Student: The target is the rhodanese-like domain-containing protein from Halobaculum salinum: MMNRRVYLQSAGLISTVSLTGCLGESNGEAVNEFGYDTKENAETEVPLLPLEDAIDWHDAGDAVFVDARSRVDFAVGHIEGAVHSPAPDGKDEDDPIAELNMDTRIATYCDIPEELAVQRGSSLIKEGYRHTYALADGFDAWSDAEYPVGYECSCDQGT

The starting minibinder is: QEKKKKKKKEMFKIRRIIIKQFKKILKRIIAHGGKNMSEDDYEEILMEIYKFLREIFKKILNQ

A model of the two together, with the target as the first chain:
Amino acid sequence: MMNRRVYLQSAGLISTVSLTGCLGESNGEAVNEFGYDTKENAETEVPLLPLEDAIDWHDAGDAVFVDARSRVDFAVGHIEGAVHSPAPDGKDEDDPIAELNMDTRIATYCDIPEELAVQRGSSLIKEGYRHTYALADGFDAWSDAEYPVGYECSCDQGT
Amino acid sequence: QEKKKKKKKEMFKIRRIIIKQFKKILKRIIAHGGKNMSEDDYEEILMEIYKFLREIFKKILNQ
């Protein structure tokens, strides 16, 4: 088997370890840097992002927001700057997620209940996007709080 | 200026509600009809409804 990078990482940890309890390698697991509660989908734990933290990330430009809903839902209204990549596995062709590096912080969202957001988040984590979170509250909560919303329409802004 | 922005936001909220209602109606029709409709066909119908609503709302906002 030619996957030597995994072995070399383990060997490097042994030769340079400064901590006794070294963490094992985690393949297909979320980093969950902030220790949020999780929800499982397809044997993958997806961290649940509170709305209050989501708006802070949005204002700071710290995450790519991913609309996991249908194309028509996205067109009618979405989190400002969000990309459309529907549950479960995104678009068959030209999915915008494919252009993101694996270190990107991603916040998936949908409507209540957060089923689609967790489903899309699970598949993203399995693909290697380990900094993926699913918004615990739906788009309606974002919109009702009057947080920034985008609308897809080539003509709407001119009238 | 700000009143126009608020009115536009309200109109978009109404459009969202209408689309949600049509989603419910279509789901019920599919369940009762027994016809096979792909997810792509369902989304295309909703997208046509959205496009129709978009044109109507443009006319309302221009009045």

Tutor: All structures and binding effects here are model predictions, so experiments might show something different.

Student: How does I19→W change binding?

Tutor: It is predicted to erode binding. The binder's I19, on helix 1, rests against target V76, and the mutant has no reliable pose. Tryptophan may be too bulky there. The starting design remains the parent sequence, the best so far.

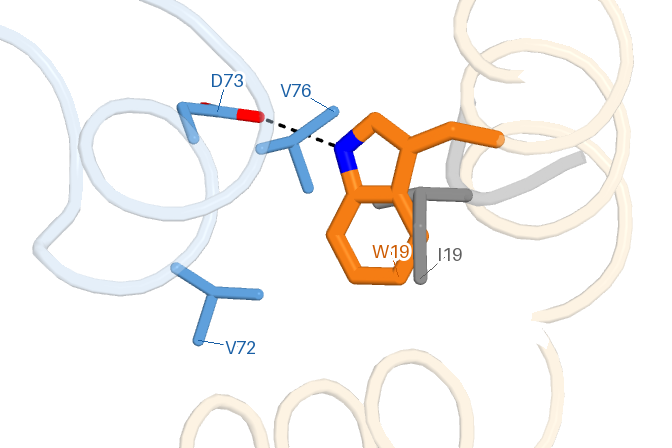
I19→W near target V72, D73 and V76, with the old side chain gray, the new one orange and target residues blue. Only one of the repeated predictions is pictured each time, with dashes for its possible hydrogen bonds; the text counts only contacts that most of the models share.

Student: What's the likely effect of L46→F?

Tutor: Likely a loss in binding. L46, on helix 2, makes a hydrophobic contact with target V72. A rigid ring may fit that valine less well, though the mutant's placement is uncertain.

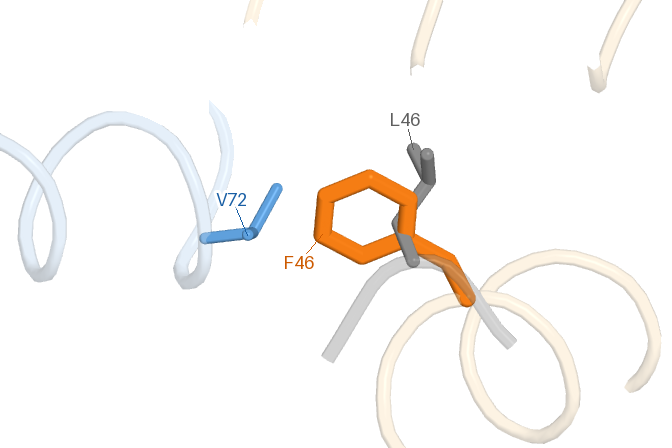
L46→F beside target V72, with the mutant overlaid on the earlier pose.

Student: Is E43→Q/R54→K a stronger binder than the parent sequence, or a weaker one?

Tutor: Neither; it is predicted to bind equivalently. On helix 2, E43 only grazes target S70 and R71, while R54 lies against target C153. Both changes are conservative, but without a dependable pose the new contacts are unknown. Neither is kept.

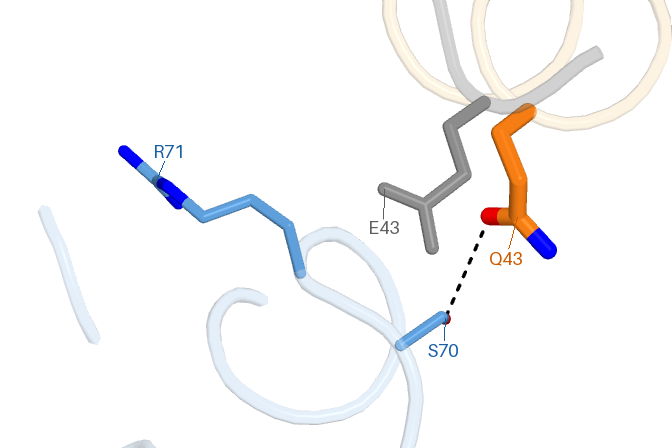
E43→Q near target S70 and R71.

Student: Does F12→I/I19→W leave binding better or worse?

Tutor: Worse, by prediction, with no clear pose. F12, on helix 1, normally meets the ring of target Y151. Since I19→W is unfavorable alone, we can't tell what losing that aromatic pairing costs.

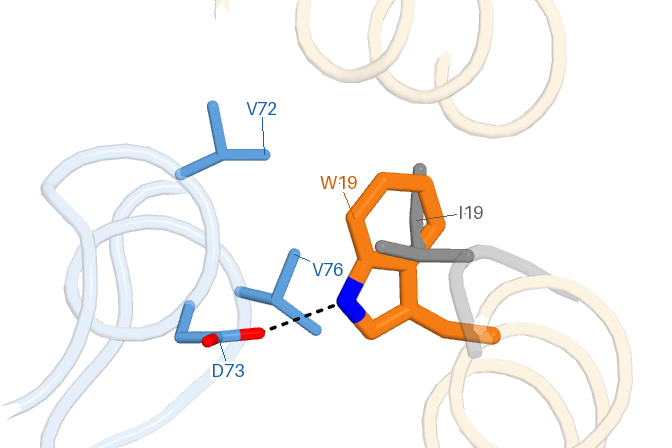
I19→W beside target V72, D73 and V76.

Student: Suppose I19→Q were introduced. What would happen?

Tutor: Binding would probably weaken. The pose is unresolved, but polar glutamine is a poor partner for target V76. Together with the tryptophan result, this suggests a preference for a compact hydrophobic side chain.

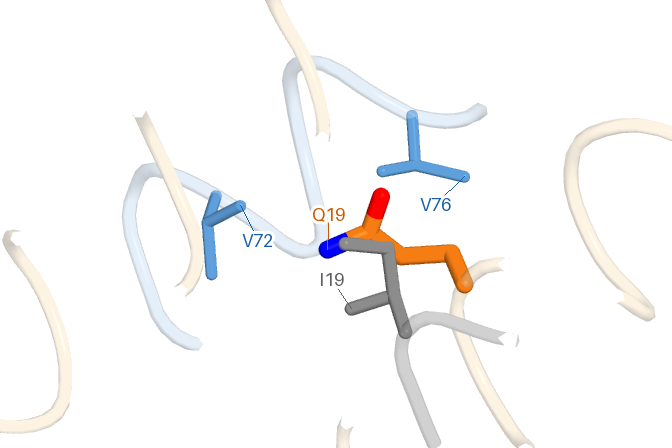
I19→Q near target V72 and V76.

Student: How does R16→K/K23→I change binding?

Tutor: It erodes predicted binding. On helix 1, R16 lies against target V76 and F139, forms a salt bridge with D140 and hydrogen-bonds to S143. The binder's K23 pairs with target D73, which isoleucine cannot do. With both changed and no trustworthy pose, their effects can't be separated.

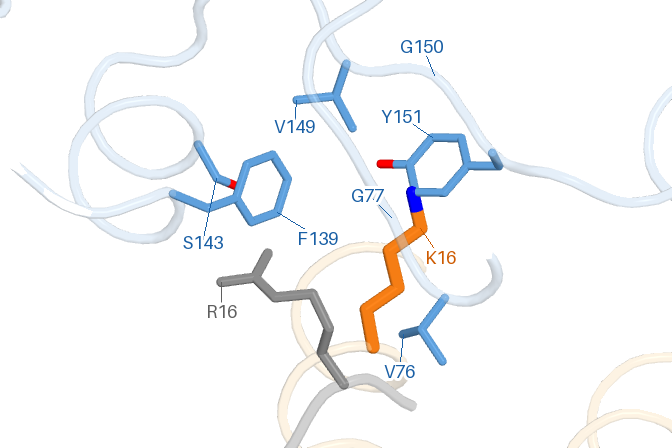
R16→K overlaid on the earlier pose, near target V76, F139 and S143.

Student: What's the likely effect of R16→N/E43→R?

Tutor: Likely a loss. Asparagine is short and neutral, so it cannot keep the salt bridge to target D140, and the new arginine might repel target R71. Both are guesses, as the mutant has no settled placement.

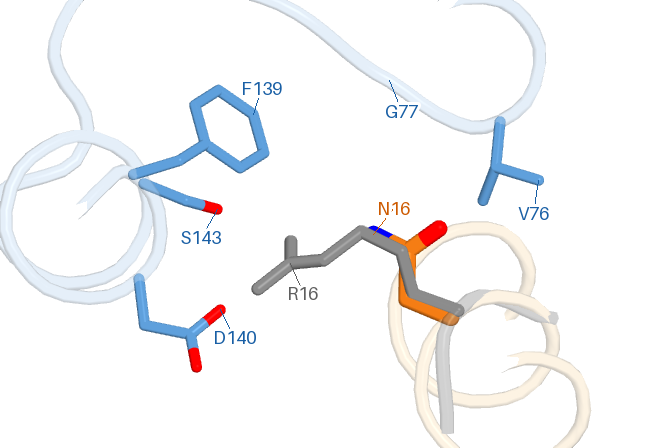
R16→N overlaid on the earlier pose, near target F139, D140 and S143.

Student: Is F12→L/L46→Q stronger or weaker than the parent sequence?

Tutor: Weaker, the predictions say, and its pose is uncertain. It removes the ring facing target Y151 and makes the partner of target V72 polar. Either could loosen the hydrophobic contact.

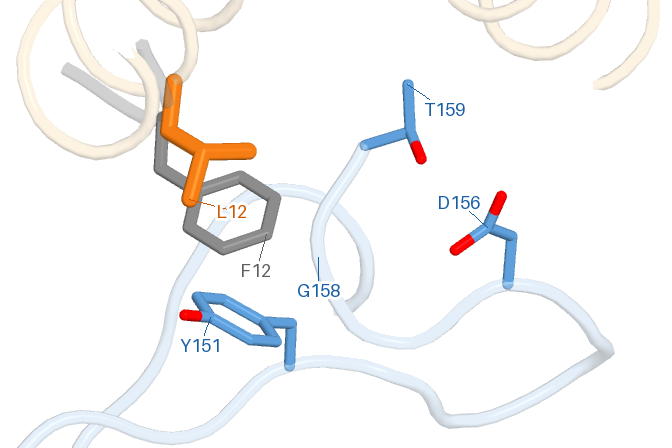
F12→L near target Y151 and D156.

Student: Does K13→H/Y50→S leave binding better or worse?

Tutor: It is expected to be worse. K13, on helix 1, only brushes target S143, whereas Y50, on helix 2, covers target A75 and V76 and hydrogen-bonds to the E152 backbone. Losing that ring seems the likelier cause, but it isn't tested alone and no firm pose emerges.

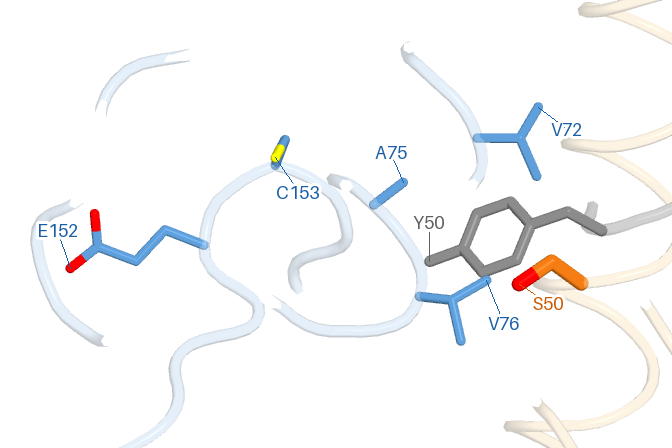
Y50→S near target A75, V76 and E152.

Student: Suppose K8→R/K9→F were introduced into the starting design. What would happen?

Tutor: Binding would likely improve greatly. Early in helix 1, K8 skims target Q157 and K9 has no lasting contact. Now R8 lies against target Y151, and F9 against target E146 and V149. The pose shifts, and the binder's F12 gains target V76, G77 and F139. This broader, largely hydrophobic contact plausibly explains the gain, though neither change can be credited alone. The mutant becomes the parent sequence.

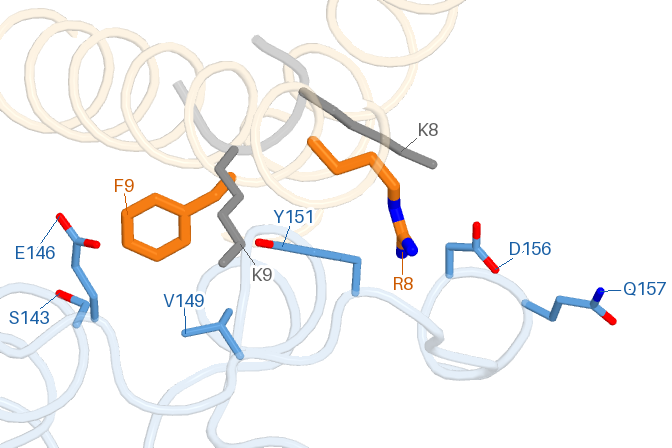
K8→R/K9→F near target E146, V149 and Y151.

Student: How does R16→K alone change binding now?

Tutor: It boosts predicted binding. In the shifted pose, R16 touches target V76 and F139 and pairs with D111 and D140, but also sits near the target's positively charged R69. K16 keeps the D140 bridge and hydrogen-bonds to target S143. Escaping the repulsion may outweigh the lost contacts, including that between the binder's F9 and target V149. The earlier mutant with this lysine also lacked K23 and had a different parent. This change is carried forward.

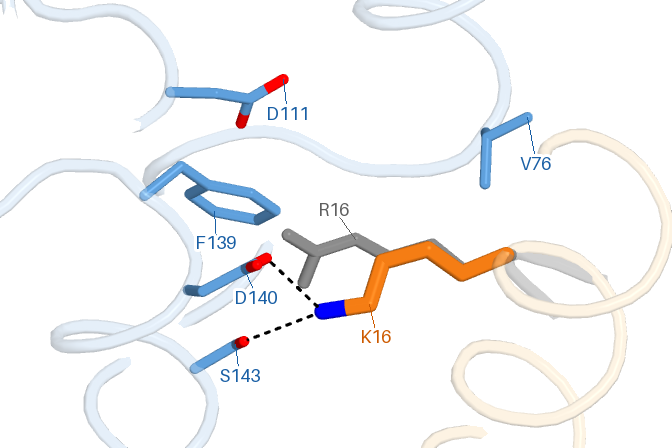
R16→K among target D111, F139, D140 and S143.

Student: What's the likely effect of R8→M/K23→A?

Tutor: Likely a large loss. M8 still rests against target Y151, but A23 loses the salt bridge to target D73 and finds no other partner. That points to K23, although methionine could also contribute.

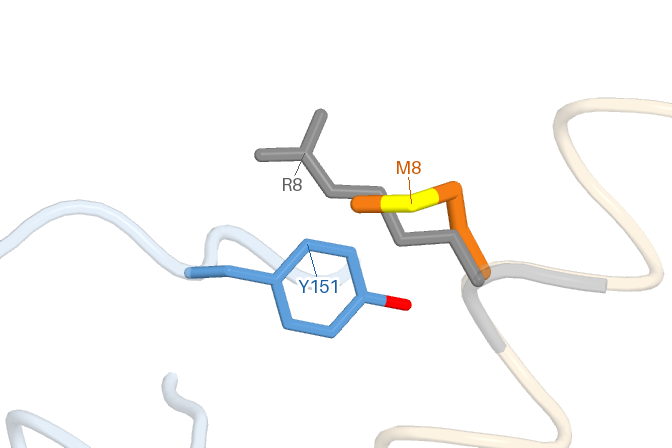
R8→M beside target Y151.

Student: Is R54→N stronger or weaker than the parent sequence?

Tutor: It is modelled as weaker. R54 now lies against target D156 and forms a salt bridge with it, whereas asparagine only grazes target C153, C155 and Q157. The bridge from the binder's E44 to target R71 also disappears. Reach and positive charge appear useful at position 54.

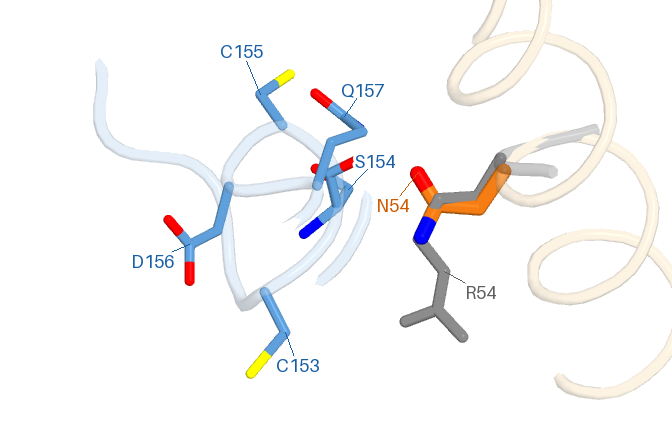
R54→N near target C153, C155, D156 and Q157.

Student: Does I17→P/R54→N leave binding better or worse?

Tutor: Far worse, by prediction. The bridge to target D156 is again lost, though the binder's F9 regains target V149. Position 17 has no steady target contact before or after, yet the drop exceeds that of R54→N alone. Proline probably disrupts helix 1, which positions several contacting residues.

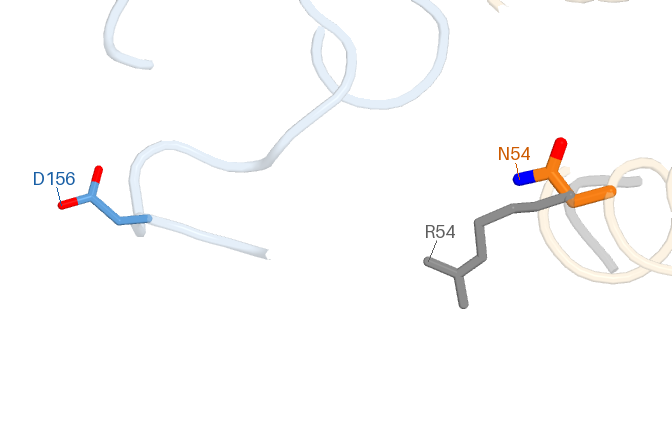
R54→N near target D156.

Student: Suppose E43→Q were introduced alone. What would happen?

Tutor: Probably little change at all. E43 brushes target S70, R71 and V72, and glutamine still brushes S70 and V72. The binder's F9 regains target V149, while its E44 loses target R71. Charge at position 43 seems dispensable here, and the parent sequence stays.

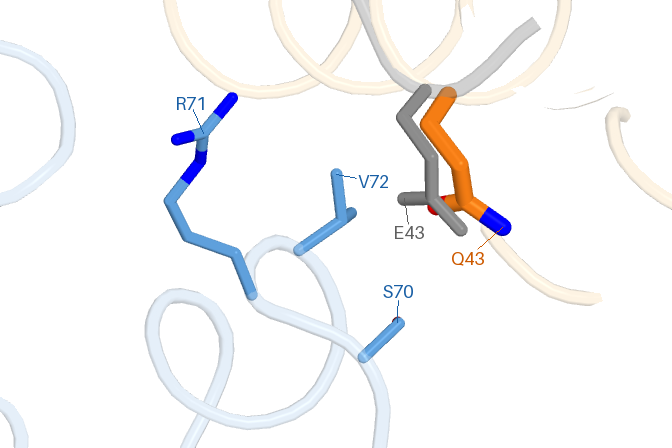
E43→Q near target S70, R71 and V72.

Student: How does E44→Y/K51→M change binding?

Tutor: It leaves predicted binding about as is. On helix 2, E44 gives up its salt bridge to target R71, and K51 its faint contact with target C155. Neither replacement engages the target steadily, so that bridge may be worth little. Neither is kept.

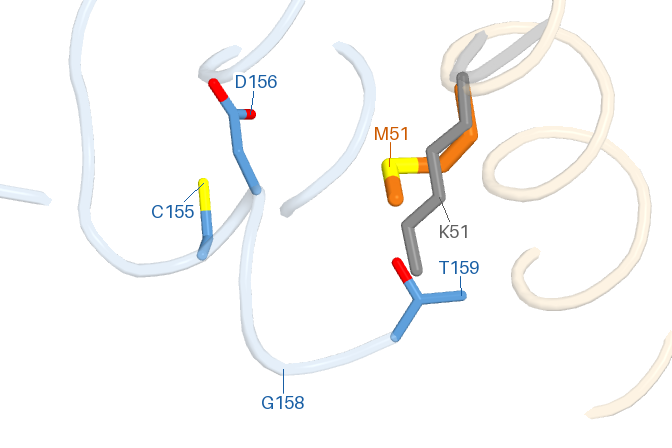
K51→M near target C155 and D156.

Student: What's the likely effect of R15→E/Y50→H?

Tutor: Likely a gain. On helix 1, R15 hydrogen-bonds to the backbone of target V76, whereas E15 rests against that valine. H50 keeps tyrosine's contact with target A75 and V76, but trades a hydrogen bond to the A75 backbone for one to D156. The binder's F9 regains target V149, and its I19 leaves target V76. A smaller polar ring may suit this spot between hydrophobic and acidic residues, but the two changes aren't separated. Both are kept.

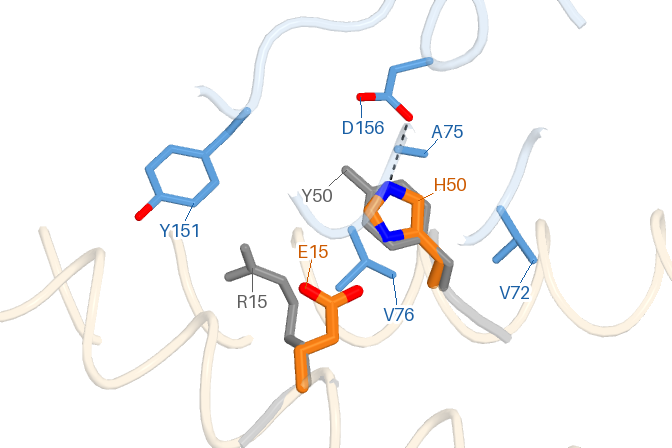
R15→E/Y50→H near target A75, V76 and D156.

Student: Which design is best overall?

Tutor: That last mutant, carrying K8→R/K9→F/R15→E/R16→K/Y50→H. It is predicted to bind far better than the start, with a confidently modelled interface.

Its sequence is: QEKKKKKRFEMFKIEKIIIKQFKKILKRIIAHGGKNMSEDDYEEILMEIHKFLREIFKKILNQ

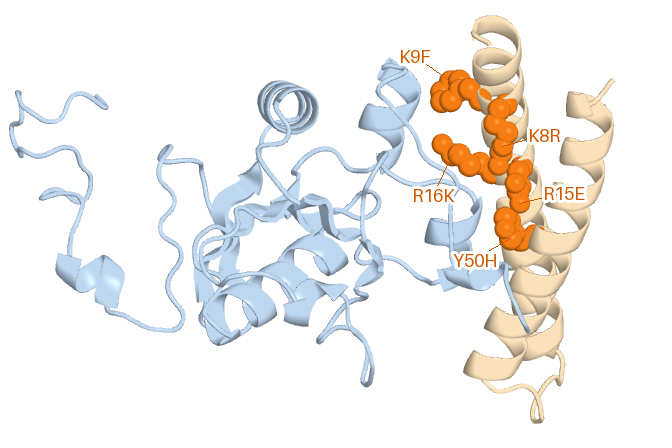
The final complex, with the target pale blue, the binder pale orange and the changed side chains as orange spheres.

Student: What does this target want from a binder?

Tutor: The predictions favor hydrophobic contact supported by well-placed positive charges. On helix 1, they favor phenylalanines at 9 and 12, together covering target V76, F139, V149 and Y151, with R8 also against Y151. Lysines at 16 and 23 pair with target D140 and D73.

On helix 2, L46 and M47 supply aliphatic contact with target V72. H50 offers a ring to target A75 and V76 and a hydrogen bond to D156; its benefit is seen only alongside E15. The long, positive R54 pairs with target D156 and hydrogen-bonds to the A75 and Y151 backbones. Positions 43, 44 and 51 look more tolerant.

The predictions disfavor proline within helix 1, a short neutral side chain at 54, arginine at 16 near target R69, and probably any loss of charge at 23. In the starting pose, they also disfavor phenylalanine at 46 and a bulky or polar replacement for I19.